Tuning a nanobody against an Amycolatopsis MmcQ/YjbR protein

The target is an MmcQ/YjbR family DNA-binding protein from Amycolatopsis. Its site is a mostly helical surface where glutamates lie among hydrophobic side chains. Every structure and effect described here is a prediction, and none rests on a binding measurement.

Target sequence: MAVLDDVRALGTELERSYPVYVRGRLKFRVGQIVYVAFSADETVMEFAFPKEERAALVAGEPEKFRLPAQSDMRFNWVRAVLAALEPAEAREFVVDAWRMVVPQKVSRAYDLAHPGGPG

Starting nanobody, the first lead: DVQLVESGGGLVQPGGSLRLSCAASGFTFSDYAMGWFRQAPGKEREFIGAITSKFGRKYYAVSEKGRFTISRDNSKNTLYLQMNSLRPEDTAVYYCAAQLRRRNLNKAEYYDYWGQGTLVTVSS

This is the structural model for those sequences.
Amino acid sequence: MAVLDDVRALGTELERSYPVYVRGRLKFRVGQIVYVAFSADETVMEFAFPKEERAALVAGEPEKFRLPAQSDMRFNWVRAVLAALEPAEAREFVVDAWRMVVPQKVSRAYDLAHPGGPG
Amino acid sequence: DVQLVESGGGLVQPGGSLRLSCAASGFTFSDYAMGWFRQAPGKEREFIGAITSKFGRKYYAVSEKGRFTISRDNSKNTLYLQMNSLRPEDTAVYYCAAQLRRRNLNKAEYYDYWGQGTLVTVSS
Repeated sequence: MAVLDDVRALGTELERSYPVYVRGRLKFRVGQIVYVAFSADETVMEFAFPKEERAALVAGEPEKFRLPAQSDMRFNWVRAVLAALEPAEAREFVVDAWRMVVPQKVSRAYDLAHPGGPG
Repeated sequence: DVQLVESGGGLVQPGGSLRLSCAASGFTFSDYAMGWFRQAPGKEREFIGAITSKFGRKYYAVSEKGRFTISRDNSKNTLYLQMNSLRPEDTAVYYCAAQLRRRNLNKAEYYDYWGQGTLVTVSS
């Protein structure tokens, strides 16, 4: 089962990514774009995810994934219960979210350097 | 050289089934999310479904839920589409496609490589 510390390092290590705290919630950003955010109690990870795929993800594994708040439904955004994920699974979602917010050259360079994924 | 080669298309009666295969070469198959699209004459390519690279999550177009099943065999570098309960509206050229890791599985512009297609005709 995953916890915040399983993904925390990625918020710093991914190119152009940096962590920030906003009102007690940790977020990972590229420029001005938040691509990962955690609940204050660190039990929920929210992350960039294609909205066209979101309903299928939630329907297929409702114990792991939730729709975002109604105000966020228009965005490429989804929620996961961290404890329901394996650590490697959580890390893959963070990197997938980051790929959505960086130029393809940047994400391709990462992928070439990490053929097995984020580890 | 990257190649994706679809096979298994043909003529089938309504209500019938077909299994399409997509043989991949020239890239590390296990690093790619794989998708199926189709294109009927005069229409844009339509997303059918996709399967992710690492955890094998399957995503289907809402209209195809329940009739089609996507699978992959990384040891054979092969993607599959099982199509059941076929209808005349399913008549199209079916394409497999590959996307390194993933950005958006539903959108054709995110796929790096495409096969040449296999024709499926559903007709009484």

In the binder's CDR2 loop, Arg57 forms salt bridges with target Glu61 and Glu89 and lies against Phe65 and Phe93, near the like-charged Lys64. In CDR3, Arg102 pairs with target Glu53 and touches Phe49 and Asp96. What follows from mutating arginine 57 to tyrosine and arginine 102 to asparagine? The pair is predicted to be severely damaging. No reliable complex emerges; lost charge pairing may be responsible, but the two effects cannot be separated.

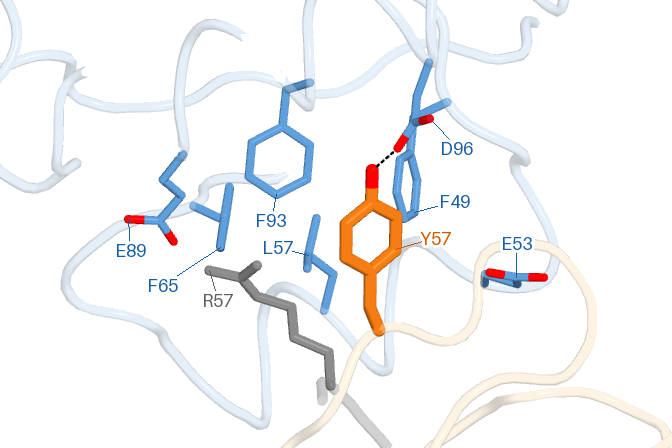
Arginine 57 to tyrosine near target Phe65 and Glu89, with the old side chain gray, the new one orange and target residues blue. Dashes in these pictures mark polar contacts in a single prediction; only those that persist from model to model count as bonds in the text.

CDR3's Arg101 rests against target Arg99 and Asp111 and hydrogen-bonds to the backbone of His114 and Pro115. How does arginine 101 to proline fare? The calculation strongly disfavors it and finds no dependable pose. Proline cannot make those hydrogen bonds and may distort the loop.

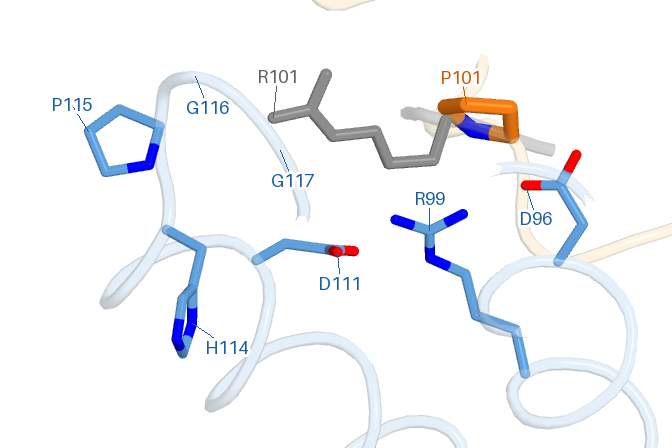
Arginine 101 to proline, overlaid on the earlier pose near target Arg99 and Asp111.

Lys54 in CDR2 forms a salt bridge with target Glu92 and a hydrogen bond to the Gly116 backbone. What does lysine 54 to tyrosine do? It is expected to reduce affinity. The mutant's placement is uncertain, but losing the positive charge beside a glutamate is a likely cause.

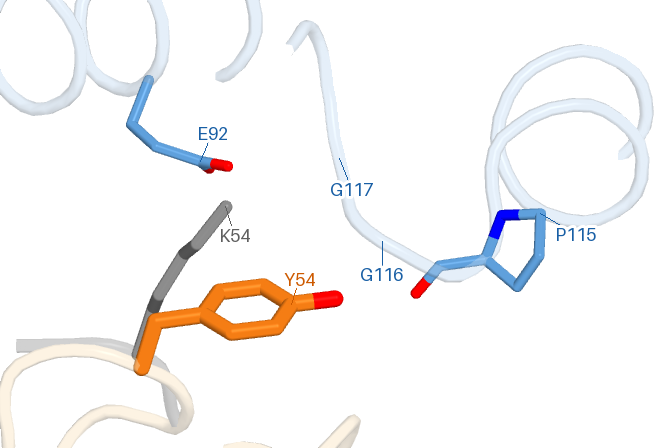
Lysine 54 to tyrosine, overlaid on the earlier pose near target Glu92 and Gly116.

CDR3's Arg103 hydrogen-bonds to the target backbone at Arg99 and Val102 and touches Gln104. What about arginine 103 to lysine? This is predicted to be damaging, with no well-defined complex. Lysine keeps the charge but probably cannot span backbone oxygens as arginine's broad tip can.

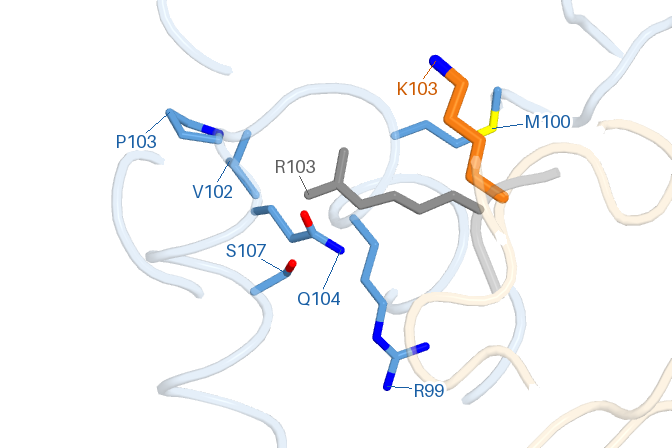
Arginine 103 to lysine, overlaid on the earlier pose near target Arg99 and Val102.

Binder Arg57 meets both glutamates and phenylalanines on the target. How does arginine 57 to leucine compare? It is heavily disfavored by the calculation. No trustworthy pose results, suggesting that hydrophobic bulk does not compensate for the salt bridges.

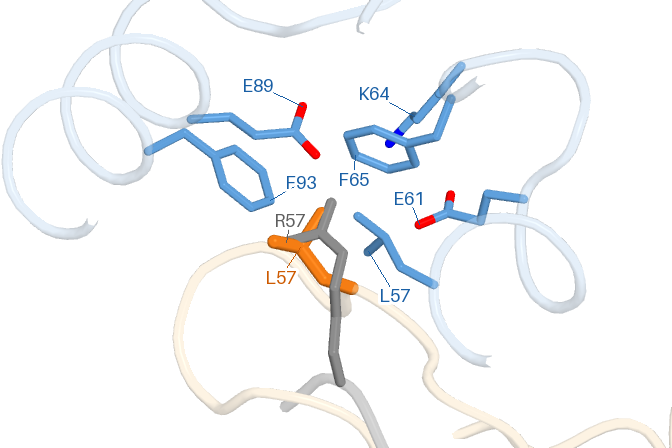
Arginine 57 to leucine, with target Glu61, Phe65, Glu89 and Phe93.

Among those same neighbors, what does arginine 57 to threonine do? It is expected to enhance affinity greatly, and this mutant becomes the current lead. Threonine only grazes the target, and the nanobody shifts. Binder Lys58 now meets target Gly60 and hydrogen-bonds through its backbone to Glu61, while framework Tyr60 makes a backbone-to-backbone hydrogen bond with target Ala56. Binder Arg101 leaves target Asp111 and the like-charged Arg99. A small polar residue may permit a close backbone approach that larger ones obstruct.

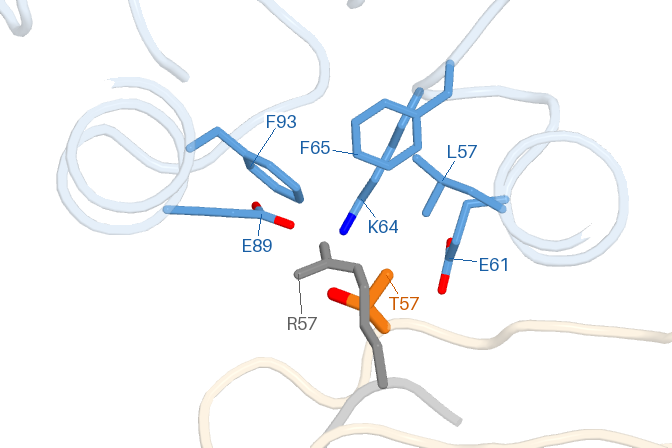
Arginine 57 to threonine, with target Leu57, Glu61, Phe65 and Glu89.

Asp31 in CDR1 has no lasting contact with the target. What comes of aspartate 31 to serine? A large reduction in affinity is expected. The pose becomes uncertain, and the contacts offer no explanation.

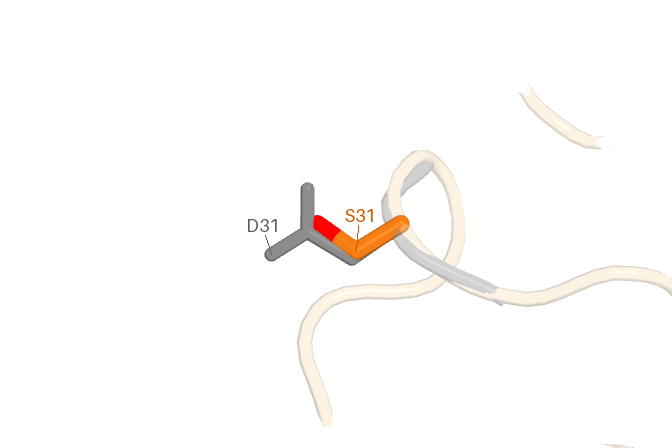
Aspartate 31 to serine, overlaid on the earlier pose with no target residue nearby.

CDR2's Tyr59 lies on target Phe49, Ala56 and Leu57. How does tyrosine 59 to arginine fare? It is predicted to be very damaging. No reliable pose is found, plausibly because a charged group suits this hydrophobic patch poorly.

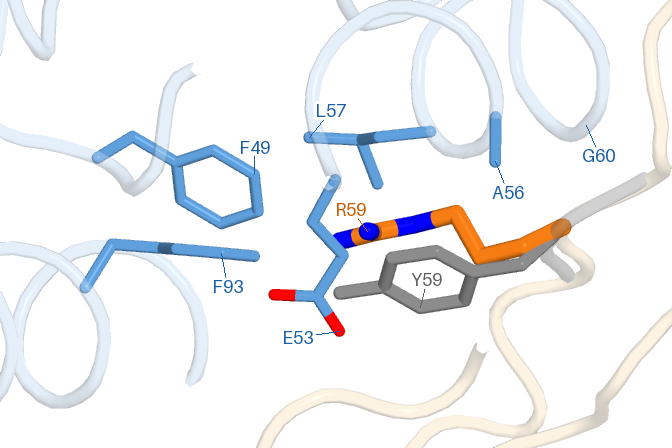
Tyrosine 59 to arginine, overlaid on the earlier pose near target Phe49, Ala56 and Leu57.

In the current lead, Lys54 still pairs with target Glu92. What does lysine 54 to arginine do? The calculation disfavors it sharply and cannot place the binder with confidence. Together with the tyrosine result, this suggests that lysine's shape matters as well as its charge.

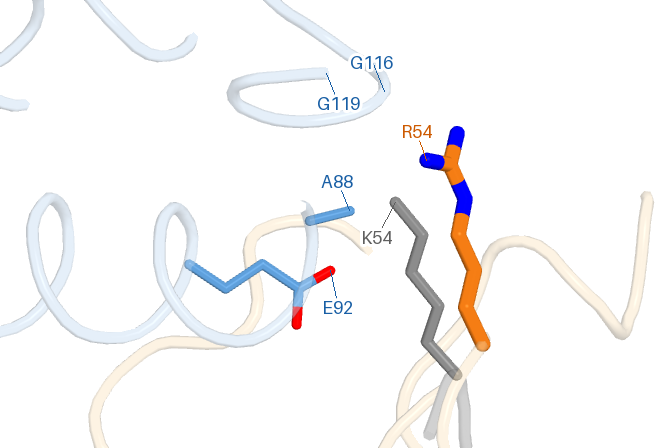
Lysine 54 to arginine, with target Ala88 and Glu92.

Binder Tyr59 covers the hydrophobic patch around target Phe49. What about tyrosine 59 to histidine? Affinity is expected to fall steeply. The complex is poorly defined; the smaller, more polar ring probably covers the patch less well.

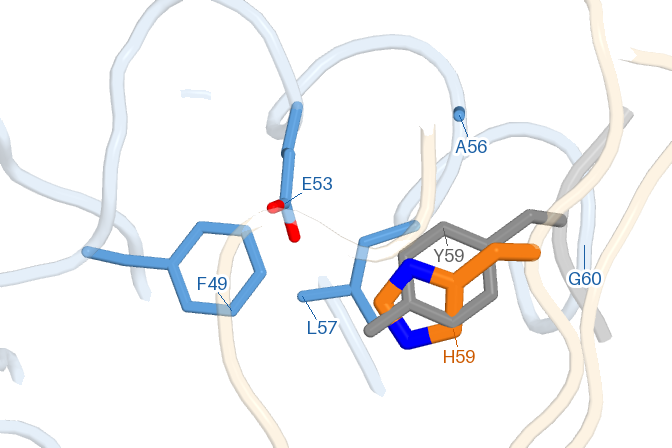
Tyrosine 59 to histidine, with target Phe49, Ala56 and Leu57.

CDR2's Gly56 just brushes target Glu61, and binder Arg101 now has no regular partner. What follows from glycine 56 to aspartate with arginine 101 to glutamate? The pair is predicted to be advantageous, and both join the current lead. Neither new residue gains a contact, but binder Lys58 acquires a salt bridge with target Glu61. Altered loop shape or overall charge may help, though neither mutation can be credited alone.

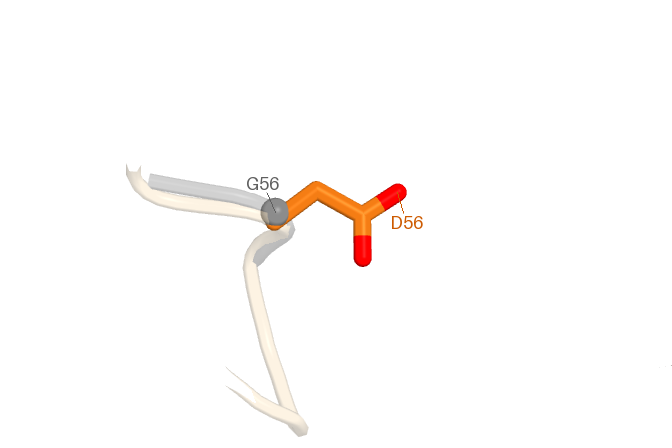
Glycine 56 to aspartate, with no target residue close enough to draw.

CDR2's Phe55 sits against target Ala88, Glu89 and Glu92, while binder Tyr59 occupies its hydrophobic patch. How do phenylalanine 55 to tyrosine and tyrosine 59 to leucine fare together? They are strongly disfavored by the calculation. The new tyrosine loses target Glu92, and the leucine trades target Phe49 for Glu53. Either loss could be responsible, and a new backbone hydrogen bond from binder Leu105 to target Glu53 does not compensate.

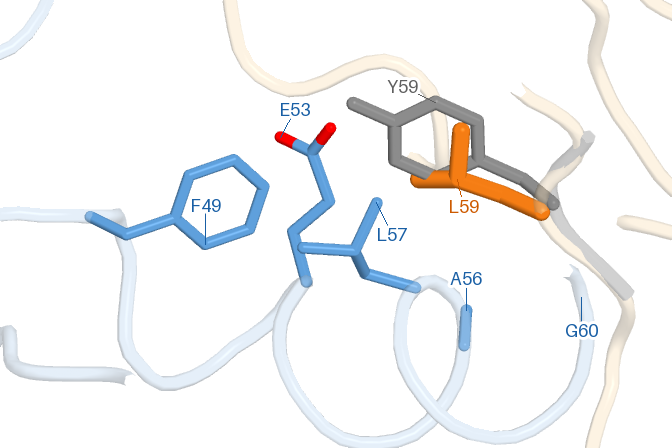
Tyrosine 59 to leucine, with target Phe49, Glu53, Ala56 and Leu57.

Binder Thr57 only skims target Leu57, Glu61, Phe65 and Glu89. What does reverting threonine 57 to arginine do now? It is predicted to be highly damaging. Arginine regains its salt bridges and packing, again close to target Lys64, but binder Lys58 loses both its hydrogen bond and its salt bridge to target Glu61. A residue rich in contacts can apparently cost more by displacing its neighbor than it contributes.

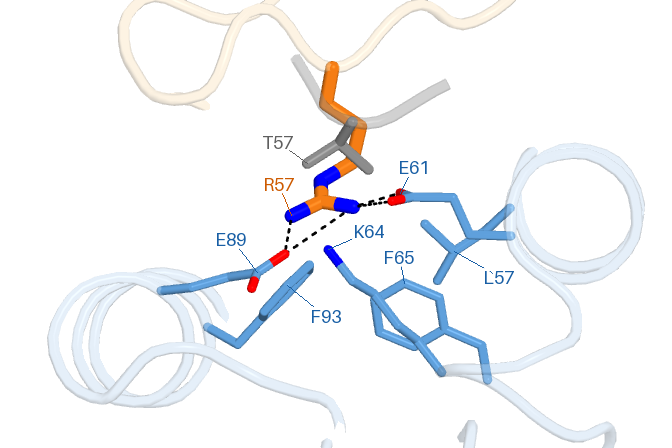
Threonine 57 to arginine, with target Glu61, Lys64 and Glu89.

CDR2's Lys58 engages target Gly60 and Glu61. How does lysine 58 to arginine compare? It is predicted to be tolerated, with little change, so the current lead keeps lysine. Arginine preserves the salt bridge and backbone hydrogen bond, which probably matter more than its added packing against target Glu61.

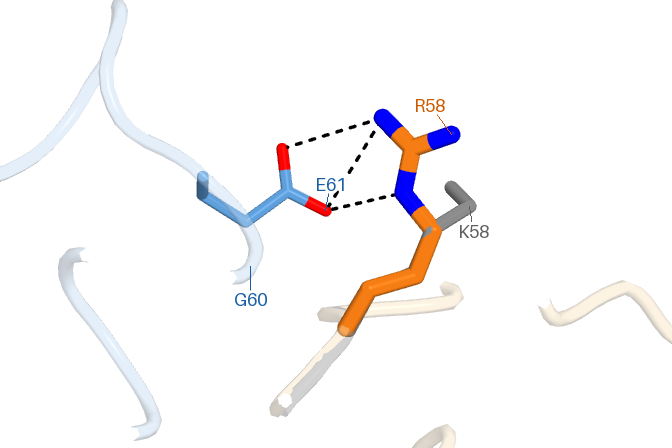
Lysine 58 to arginine, with target Gly60 and Glu61.

Ala33 in CDR1 makes no persistent target contact. What comes of alanine 33 to asparagine? It is favored by the calculation and is kept. Asparagine also stays off the target, but Glu53 on the target gains a salt bridge from binder Arg102, packing from Asn104 and a backbone hydrogen bond from Leu105. Hydrogen bonds from the binder's Asn104 backbone to target Glu53 and from binder Lys54 to target Gly116 disappear. The effect seems indirect, perhaps a repositioning of CDR3.

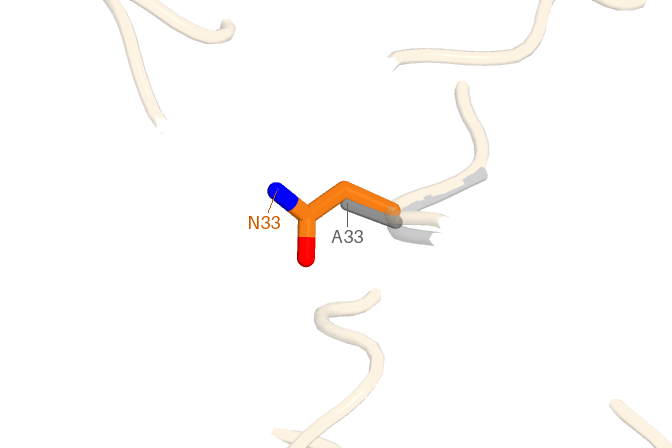
Alanine 33 to asparagine, with no target residue nearby.

The best design combines alanine 33 to asparagine, glycine 56 to aspartate, arginine 57 to threonine and arginine 101 to glutamate. The calculation favors it far above the start and models its interface with confidence.

Final sequence: DVQLVESGGGLVQPGGSLRLSCAASGFTFSDYNMGWFRQAPGKEREFIGAITSKFDTKYYAVSEKGRFTISRDNSKNTLYLQMNSLRPEDTAVYYCAAQLERRNLNKAEYYDYWGQGTLVTVSS

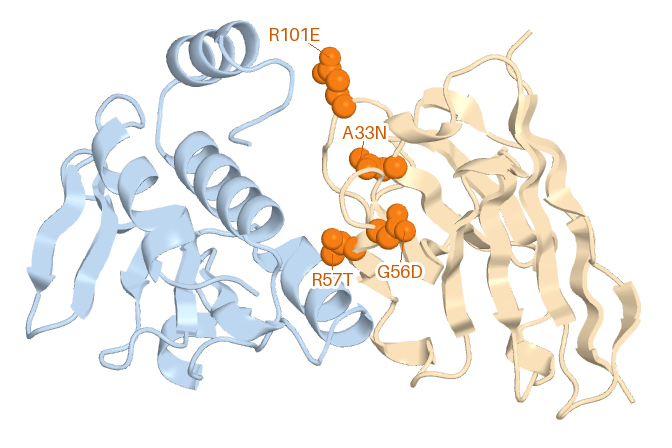
The final complex, with the target pale blue, the binder pale orange and mutated side chains as orange spheres.

Against this target, the predictions favor positive binder residues facing glutamates: Lys54 at target Glu92, lysine or arginine 58 at target Glu61, and Arg102 at target Glu53. They favor aromatic packing, with binder Phe55 on the helix bearing target Ala88 and binder Tyr59 on the patch around target Phe49. Framework Tyr60 and Val62 and CDR3 residues 104 to 106 complete the interface. Binder position 57 does best with small, polar threonine, supported by Asn33 and the acidic pair at 56 and 101. The predictions argue against bulk at 57, proline at 101, and replacing binder Lys54 or Tyr59, and they urge caution even at Asp31 and Arg103, which lie outside the final interface.